Designing a nanobody against a DUF3106 domain-containing protein

The target is a DUF3106 domain-containing protein from Myxococcota, possibly just one domain of it.

Target sequence: MNGLMEATRQRLEHWETRLQRALTRSSPAAQARIQRELMELWDRKHALPELSEEQLRTLHTHLQREPSEWLRTPMASAA

Starting nanobody, numbered sequentially along the chain: QVQLVESGGGVVQPGRSLRLSCAASGSISKFISMGWYRQAPGKQRELVASIYRRGGSTNYADSVKGRFTISRDNSKNTMYLQMNSLKPEDTAVYYCYARYLRLDSPLPLDIDEYWGQGTQVTVSS

Computed backbone of the complex, before any changes:
Amino acid sequence: MNGLMEATRQRLEHWETRLQRALTRSSPAAQARIQRELMELWDRKHALPELSEEQLRTLHTHLQREPSEWLRTPMASAA
Amino acid sequence: QVQLVESGGGVVQPGRSLRLSCAASGSISKFISMGWYRQAPGKQRELVASIYRRGGSTNYADSVKGRFTISRDNSKNTMYLQMNSLKPEDTAVYYCYARYLRLDSPLPLDIDEYWGQGTQVTVSS
């Protein structure tokens, strides 16, 4: 559990760092999208202690790819 | 389901302060994060501040660091944004949001997102 959680945290922080670097070099429109992806990563990072082992494994697997490839655009009341 | 209602907006002179409130119809302790966006006319929404359930961690846009403070009071189911040293550039509609992480979701941890109606803040001489 702690090993998988730490490995998952490291992958989250890897993508966070890459997105933060991209943010400083991006157009205003791209900045909005990148900030949205950062918010998605931050929420999941803060949720790590609450996840089951199955959920941690699933998230860890998705983090092998760029966030844009597995994150869903929120469609709740905004649509 | 959850309703969010903002209050505290208004018209103020530069250098003054306002405090925005975001009252929830239910417990805010379950949200993984809450925060504020703002949108000025002709611009995209900008994330202003976020606060996280665990540890009370906060995040701020560079343009408001040192001037704005986000907080929450779980006993009152209310989140606040203290806005000090207001500038004309802070003029916008401010929206509160809350995000619930669906721990029962089978995919990459779906998130439900709730928004308030917005409150206008105008900083003008």

All structures and binding changes here come from computation, not measurement.

The first mutant, Ile32Tyr in the binder's CDR1, is predicted to reduce affinity greatly. Isoleucine lies against the target's Asp43, His46 and Ala47, whereas with tyrosine the complex cannot be modelled reliably. The ring may be too large for this spot. The starting design remains the template, the best design so far.

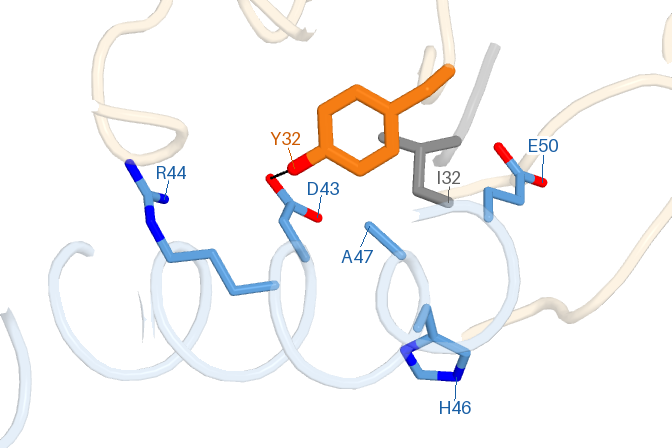
Ile32Tyr near target Asp43, His46 and Ala47, with the old side chain gray, the new one orange and target residues blue. Here and below, any dashes link polar atoms that lie close in one sampled model; the text follows the consensus of the predictions, so the two can differ.

Ile111Ser, in CDR3, is predicted to be very unfavorable for binding. Isoleucine rests on the target's Asp43 and Arg44, and serine yields no trustworthy complex. The smaller, polar residue probably removes useful nonpolar surface, and the template is unchanged.

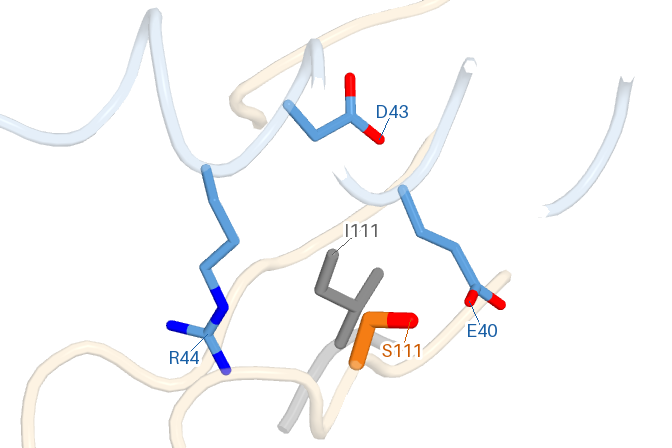
Ile111Ser with target Glu40, Asp43 and Arg44.

With Asn59Arg in CDR2, the binder is expected to hold the target more tightly. Asparagine contacts only the target's Trp42. Arginine keeps that contact and reaches target Glu16 to form a salt bridge, which apparently outweighs the like charge of nearby target Lys45. This mutant becomes the template.

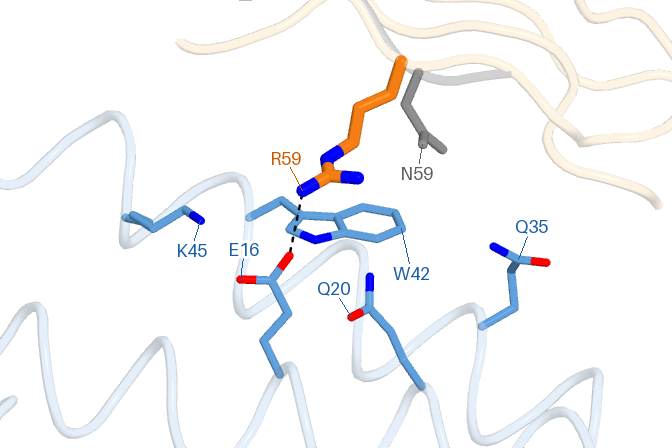
Asn59Arg with target Glu16, Trp42 and Lys45.

The CDR3 mutation Arg99Lys causes a large drop in predicted affinity. Arginine, though close to the target's positive Arg36 and Arg44, lies against its Met39 and Asp43 and forms salt bridges with both Glu40 and Asp43. Lysine keeps only the Asp43 bridge. Charge alone seems insufficient, perhaps because arginine's broad guanidinium group can serve two acids at once. Arg99 stays.

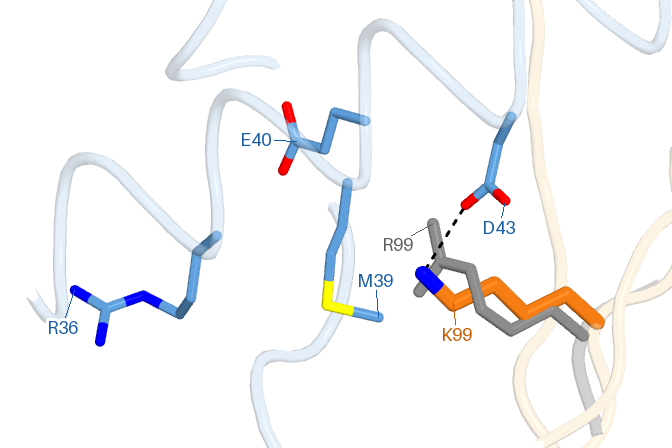
Arg99Lys with target Met39, Glu40 and Asp43.

Asp110Gly, in CDR3, is computed to be neutral for binding. Aspartate pairs with target Arg72 in the starting model but has no consistent partner in the current template, so there may be little to lose. Glycine just grazes target Arg44, and binder Ser57 gains a hydrogen bond to target His46. The mutation is not kept.

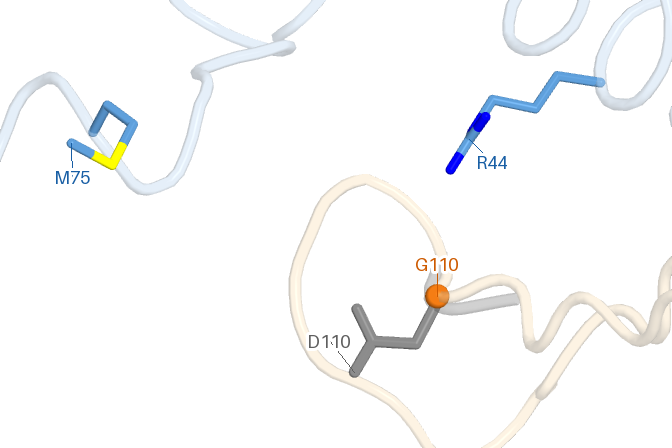
Asp110Gly with target Arg44 and Met75.

Carrying Ile32Val, the binder is predicted to bind about as well as the template. Valine retains the contact with target Asp43 and gives up the one with Ala47. This position appears to tolerate a slightly smaller branched residue far better than tyrosine. Isoleucine stays.

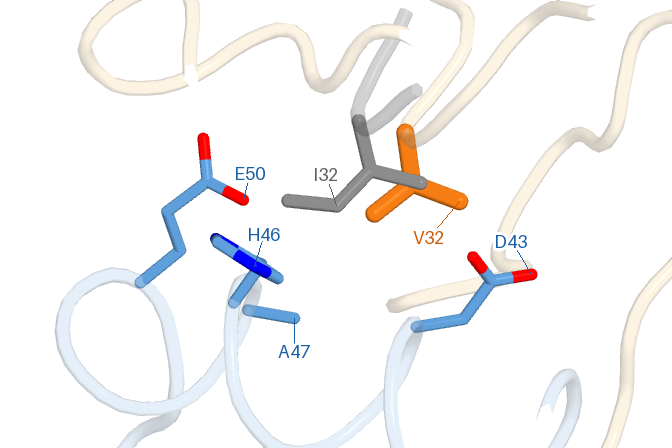
Ile32Val with target Asp43, His46 and Ala47.

The CDR3 double mutant Tyr97Ser and Leu109Lys is strongly affinity-reducing in the prediction. Serine loses tyrosine's contact with target Met39. Leucine sits against target Leu51 and Gln55 and makes a backbone hydrogen bond to Arg44, while lysine only brushes target Arg44 and Pro74. Either loss of packing could be responsible, and neither mutation is kept.

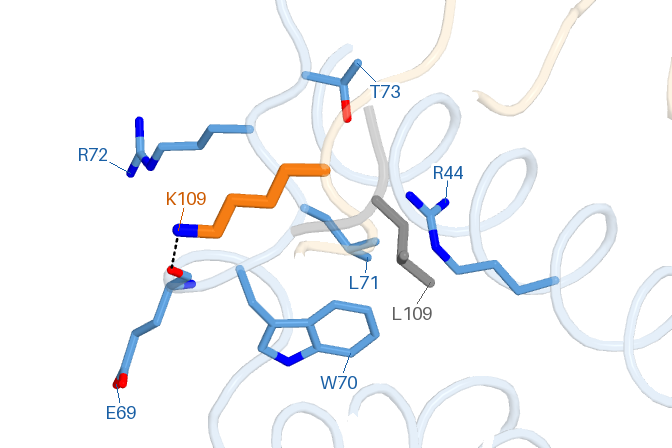
Leu109Lys near target Arg44, Trp70 and Arg72, with the old binder laid onto the new pose.

Together, Arg54Asn in CDR2 and Arg99Ser in CDR3 are predicted to be highly unfavorable. Position 54 trades contact with target Pro49 for a hydrogen bond to the backbone of target His46. Position 99 loses its packing and both salt bridges, leaving a hydrogen bond to target Asp43. The lysine result casts suspicion on position 99, but this pair cannot settle the matter. The template stands.

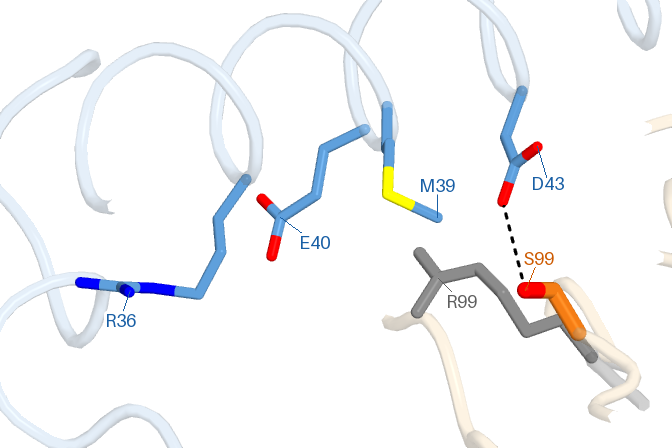
Arg99Ser with target Met39, Glu40 and Asp43.

With Tyr52Leu in CDR2, the binder is expected to bind much more loosely. Tyrosine lies against the target's Trp42 and His46, and the leucine mutant has no dependable modelled placement. A flat ring may suit these aromatic neighbors better than a branched chain does. Tyr52 stays.

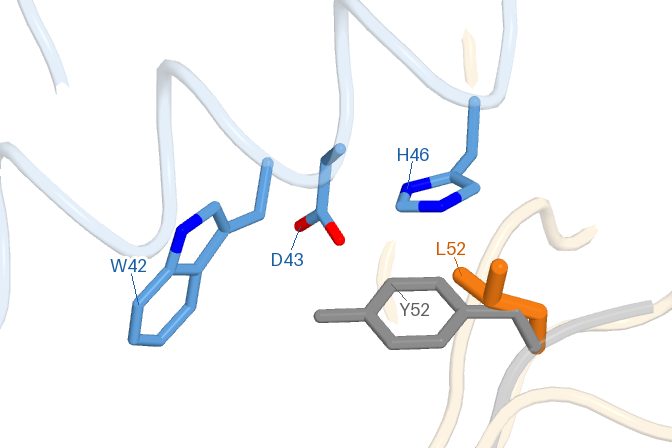
Tyr52Leu with target Trp42 and His46.

The mutant combining Arg59Asn and Ile111Thr has lower predicted affinity. Returning to asparagine removes the salt bridge to target Glu16 and leaves only a faint contact with Trp42. Threonine replaces packing against target Asp43 with hydrogen bonds to Glu40 and Arg44, and binder Leu101 also meets that arginine. Undoing the earlier gain at position 59 could explain the decline, so threonine's own effect is unclear. Neither is adopted.

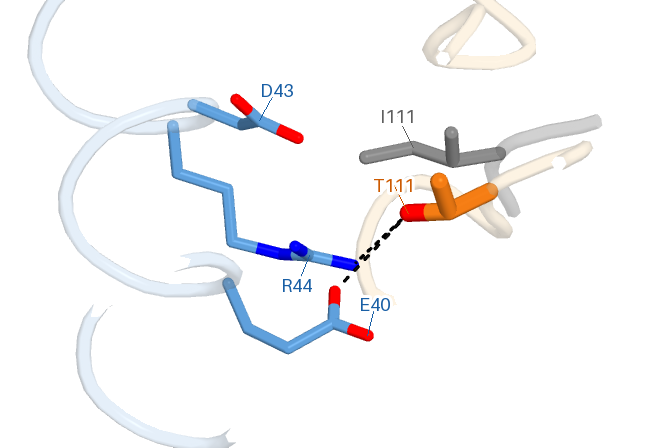
Ile111Thr with target Glu40, Asp43 and Arg44.

Arg59Thr is computed to be unfavorable for binding. Threonine still touches target Trp42, but the salt bridge to Glu16 is gone. Two short, neutral residues have now fallen behind arginine, which suggests that a long, positive side chain is what helps here. Arg59 stays.

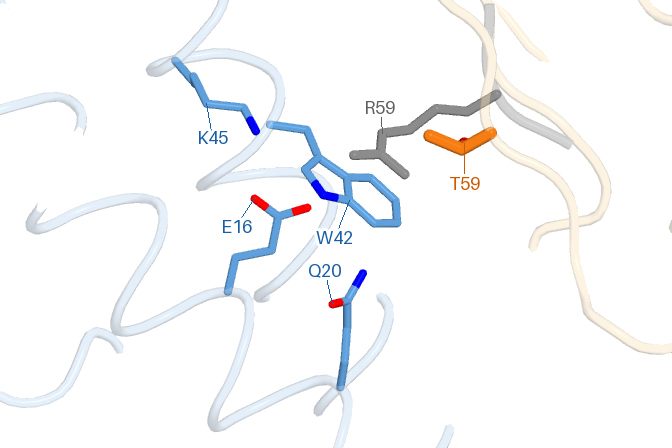
Arg59Thr with target Glu16, Trp42 and Lys45.

With Arg54Asn alone, predicted binding is much like the template's. Arginine's contact with target Pro49 disappears and asparagine finds no lasting partner, so that contact seems dispensable. This points to Arg99Ser as the main cause of the earlier double mutant's loss. The template is unchanged.

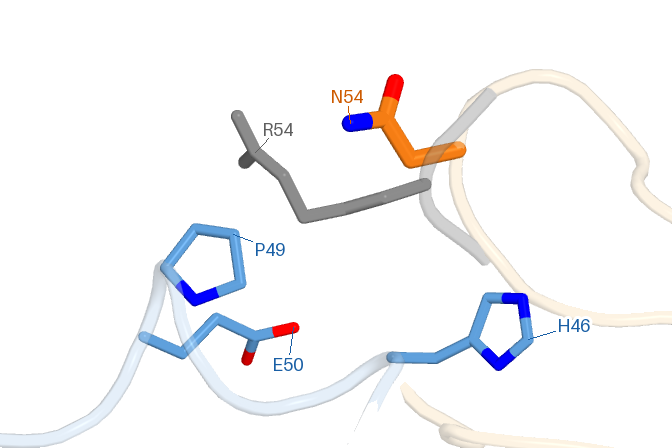
Arg54Asn with target His46, Pro49 and Glu50.

Tyr52Asn is predicted to lower affinity sharply. Asparagine still contacts target Trp42 and His46, and binder Ser57 now engages His46 too. However, binder Arg54 loses target Pro49, and binder Arg59 loses its bridge to target Glu16. Since leucine also fares badly, the tyrosine ring may both supply contact area and help position CDR2. It is retained.

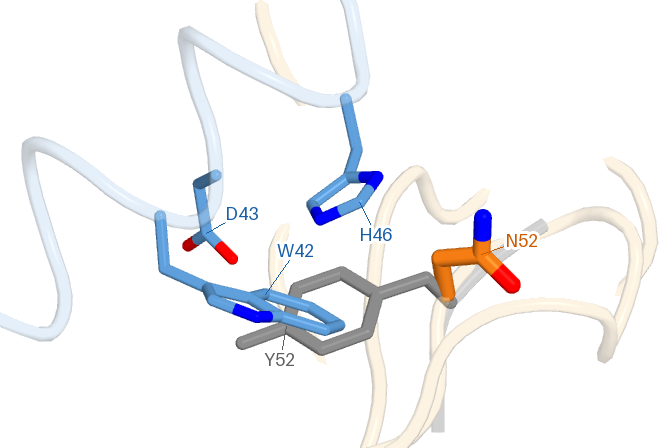
Tyr52Asn with target Trp42 and His46.

Leu109Phe is predicted to be favorable for binding. Like leucine, phenylalanine lies against target Leu51 and Gln55 and keeps the backbone hydrogen bond to Arg44. The new contacts are elsewhere: binder Gln44, in the framework, meets target Pro28, binder Leu107 meets target Gln55, and binder Asp110 pairs with target Arg72. The larger ring may fill its site better and settle the loop, although its own contacts do not explain the gain. This mutant becomes the template.

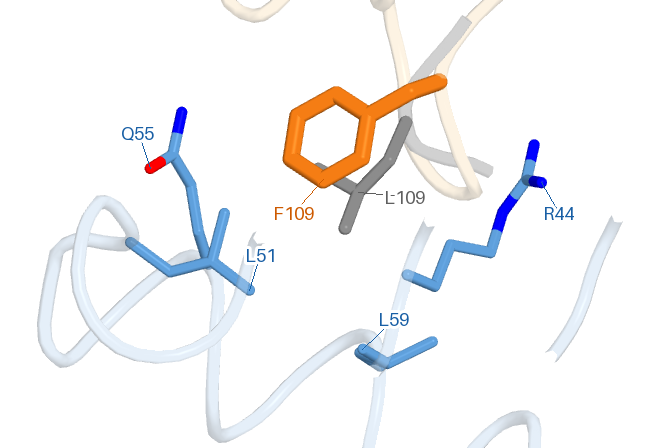
Leu109Phe with target Arg44, Leu51 and Gln55.

With Asp112Glu in CDR3, the binder is expected to bind just like the template. Both acids make only glancing contact with target Met75, and a new backbone hydrogen bond involving binder Glu113 and target Ser77 brings no evident benefit. The mutation is set aside.

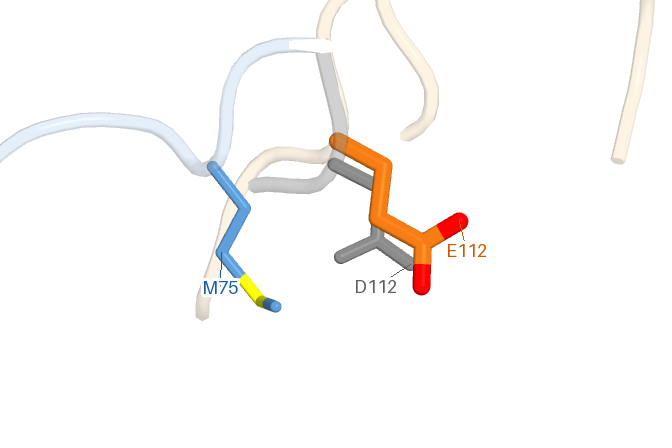
Asp112Glu with target Met75.

Pairing Leu107Phe with Asp112Glu, both in CDR3, enhances predicted affinity. Leucine touches target Gln55 and Thr58, whereas phenylalanine spreads across Thr58, Leu59, His62 and Trp70, a patch whose aliphatic and aromatic groups suit a ring. Binder Leu101 and Leu103 gain contacts with target Arg44 and Leu51, respectively, while binder Glu113 loses a backbone hydrogen bond to target Met75. Glu112 has no persistent contact and was neutral alone, so Phe107 probably supplies the improvement. Both mutations enter the template.

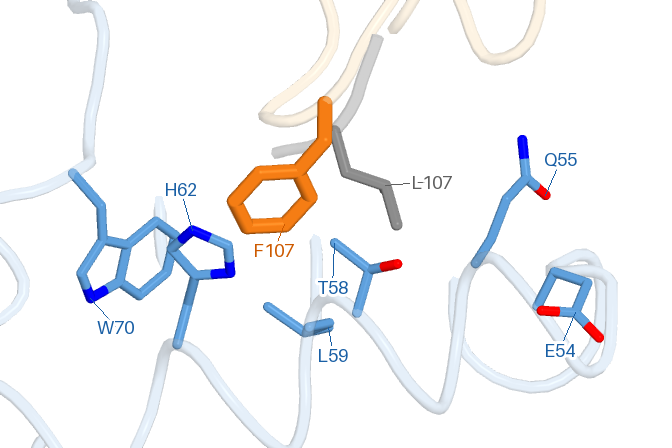
Leu107Phe with target Thr58, Leu59, His62 and Trp70.

Phe109Ile is computed to be unfavorable for binding. Isoleucine keeps the backbone hydrogen bond to target Arg44 and lies against Arg44, Leu51 and Leu59, but leaves Gln55. Neighboring contacts shift as well: binder Leu101 loses target Arg44, and binder Gln44 moves from target Pro28 to Ala32. With both leucine and isoleucine trailing phenylalanine, the site seems to prefer a ring. Phe109 stays.

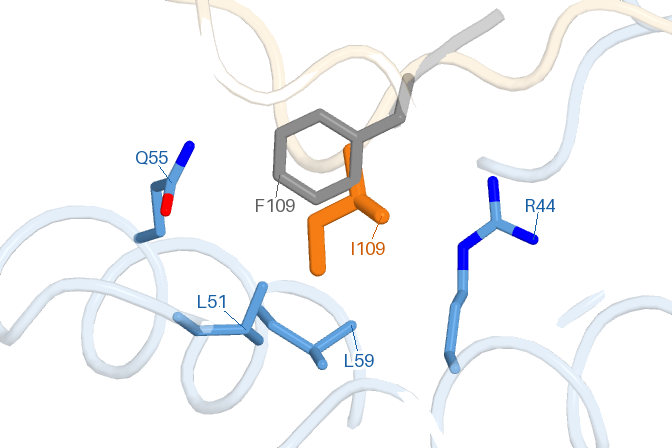
Phe109Ile with target Arg44, Leu51, Gln55 and Leu59.

With Ile32Pro and Tyr97Pro, the binder is predicted to bind far more loosely. The original residues contact target Asp43, His46 and Ala47 from position 32 and Met39 from position 97, but the mutant gives no credible complex. Proline restricts the backbone and lacks an amide hydrogen, so either substitution could distort the binder. Neither is kept.

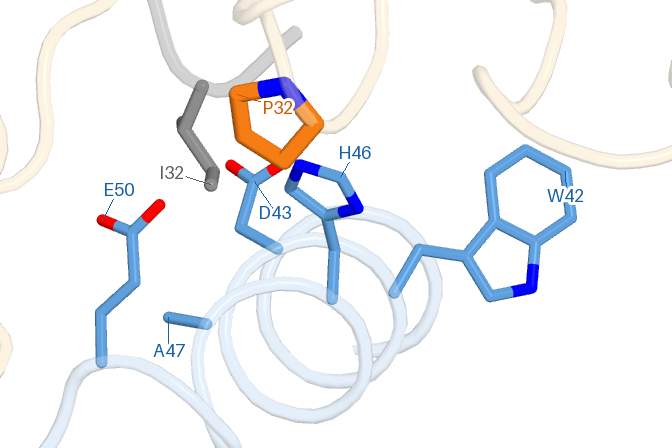
Ile32Pro with target Asp43, His46 and Ala47.

The best design overall carries Asn59Arg, Leu107Phe, Leu109Phe and Asp112Glu. Its predicted binding is far better than that of the starting nanobody, and its interface is modelled with confidence.

Final sequence: QVQLVESGGGVVQPGRSLRLSCAASGSISKFISMGWYRQAPGKQRELVASIYRRGGSTRYADSVKGRFTISRDNSKNTMYLQMNSLKPEDTAVYYCYARYLRLDSPFPFDIEEYWGQGTQVTVSS

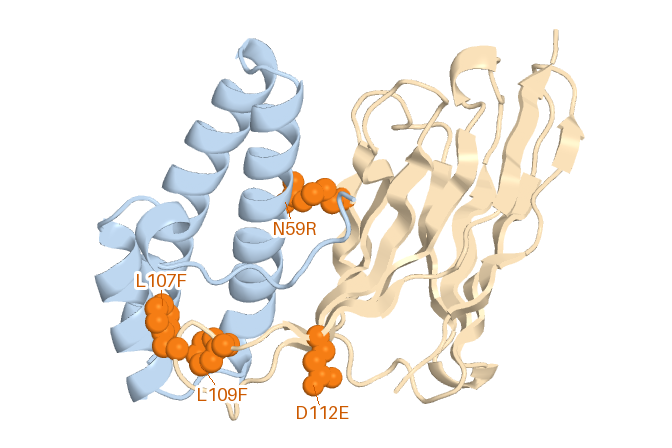
The final complex, with the target pale blue, the binder pale orange and side chains that differ from the start as orange spheres.

The predictions favor a binder that grips the target's helical stretch from Met39 to Ala47 and covers a neighboring nonpolar patch with CDR3. On the helix, they favor binder Arg99 bridging target Glu40 and Asp43, Tyr52 against target Trp42 and His46, and a compact, branched residue at binder position 32. Binder Arg59 adds a salt bridge to target Glu16. On the patch, they favor phenylalanine at binder position 109, by target Leu51 and Gln55, and at 107, by target Leu59, His62 and Trp70. Binder Ile111 is worth keeping, as is Tyr97 against target Met39, though the latter was changed only in pairs. Positions 54, 110 and 112 tolerate the substitutions tried.

The predictions argue against tyrosine at binder position 32, leucine or asparagine at 52, short neutral residues at 59, isoleucine at 109, serine at 111, and the paired prolines at 32 and 97. At position 99, even swapping arginine for lysine is best avoided.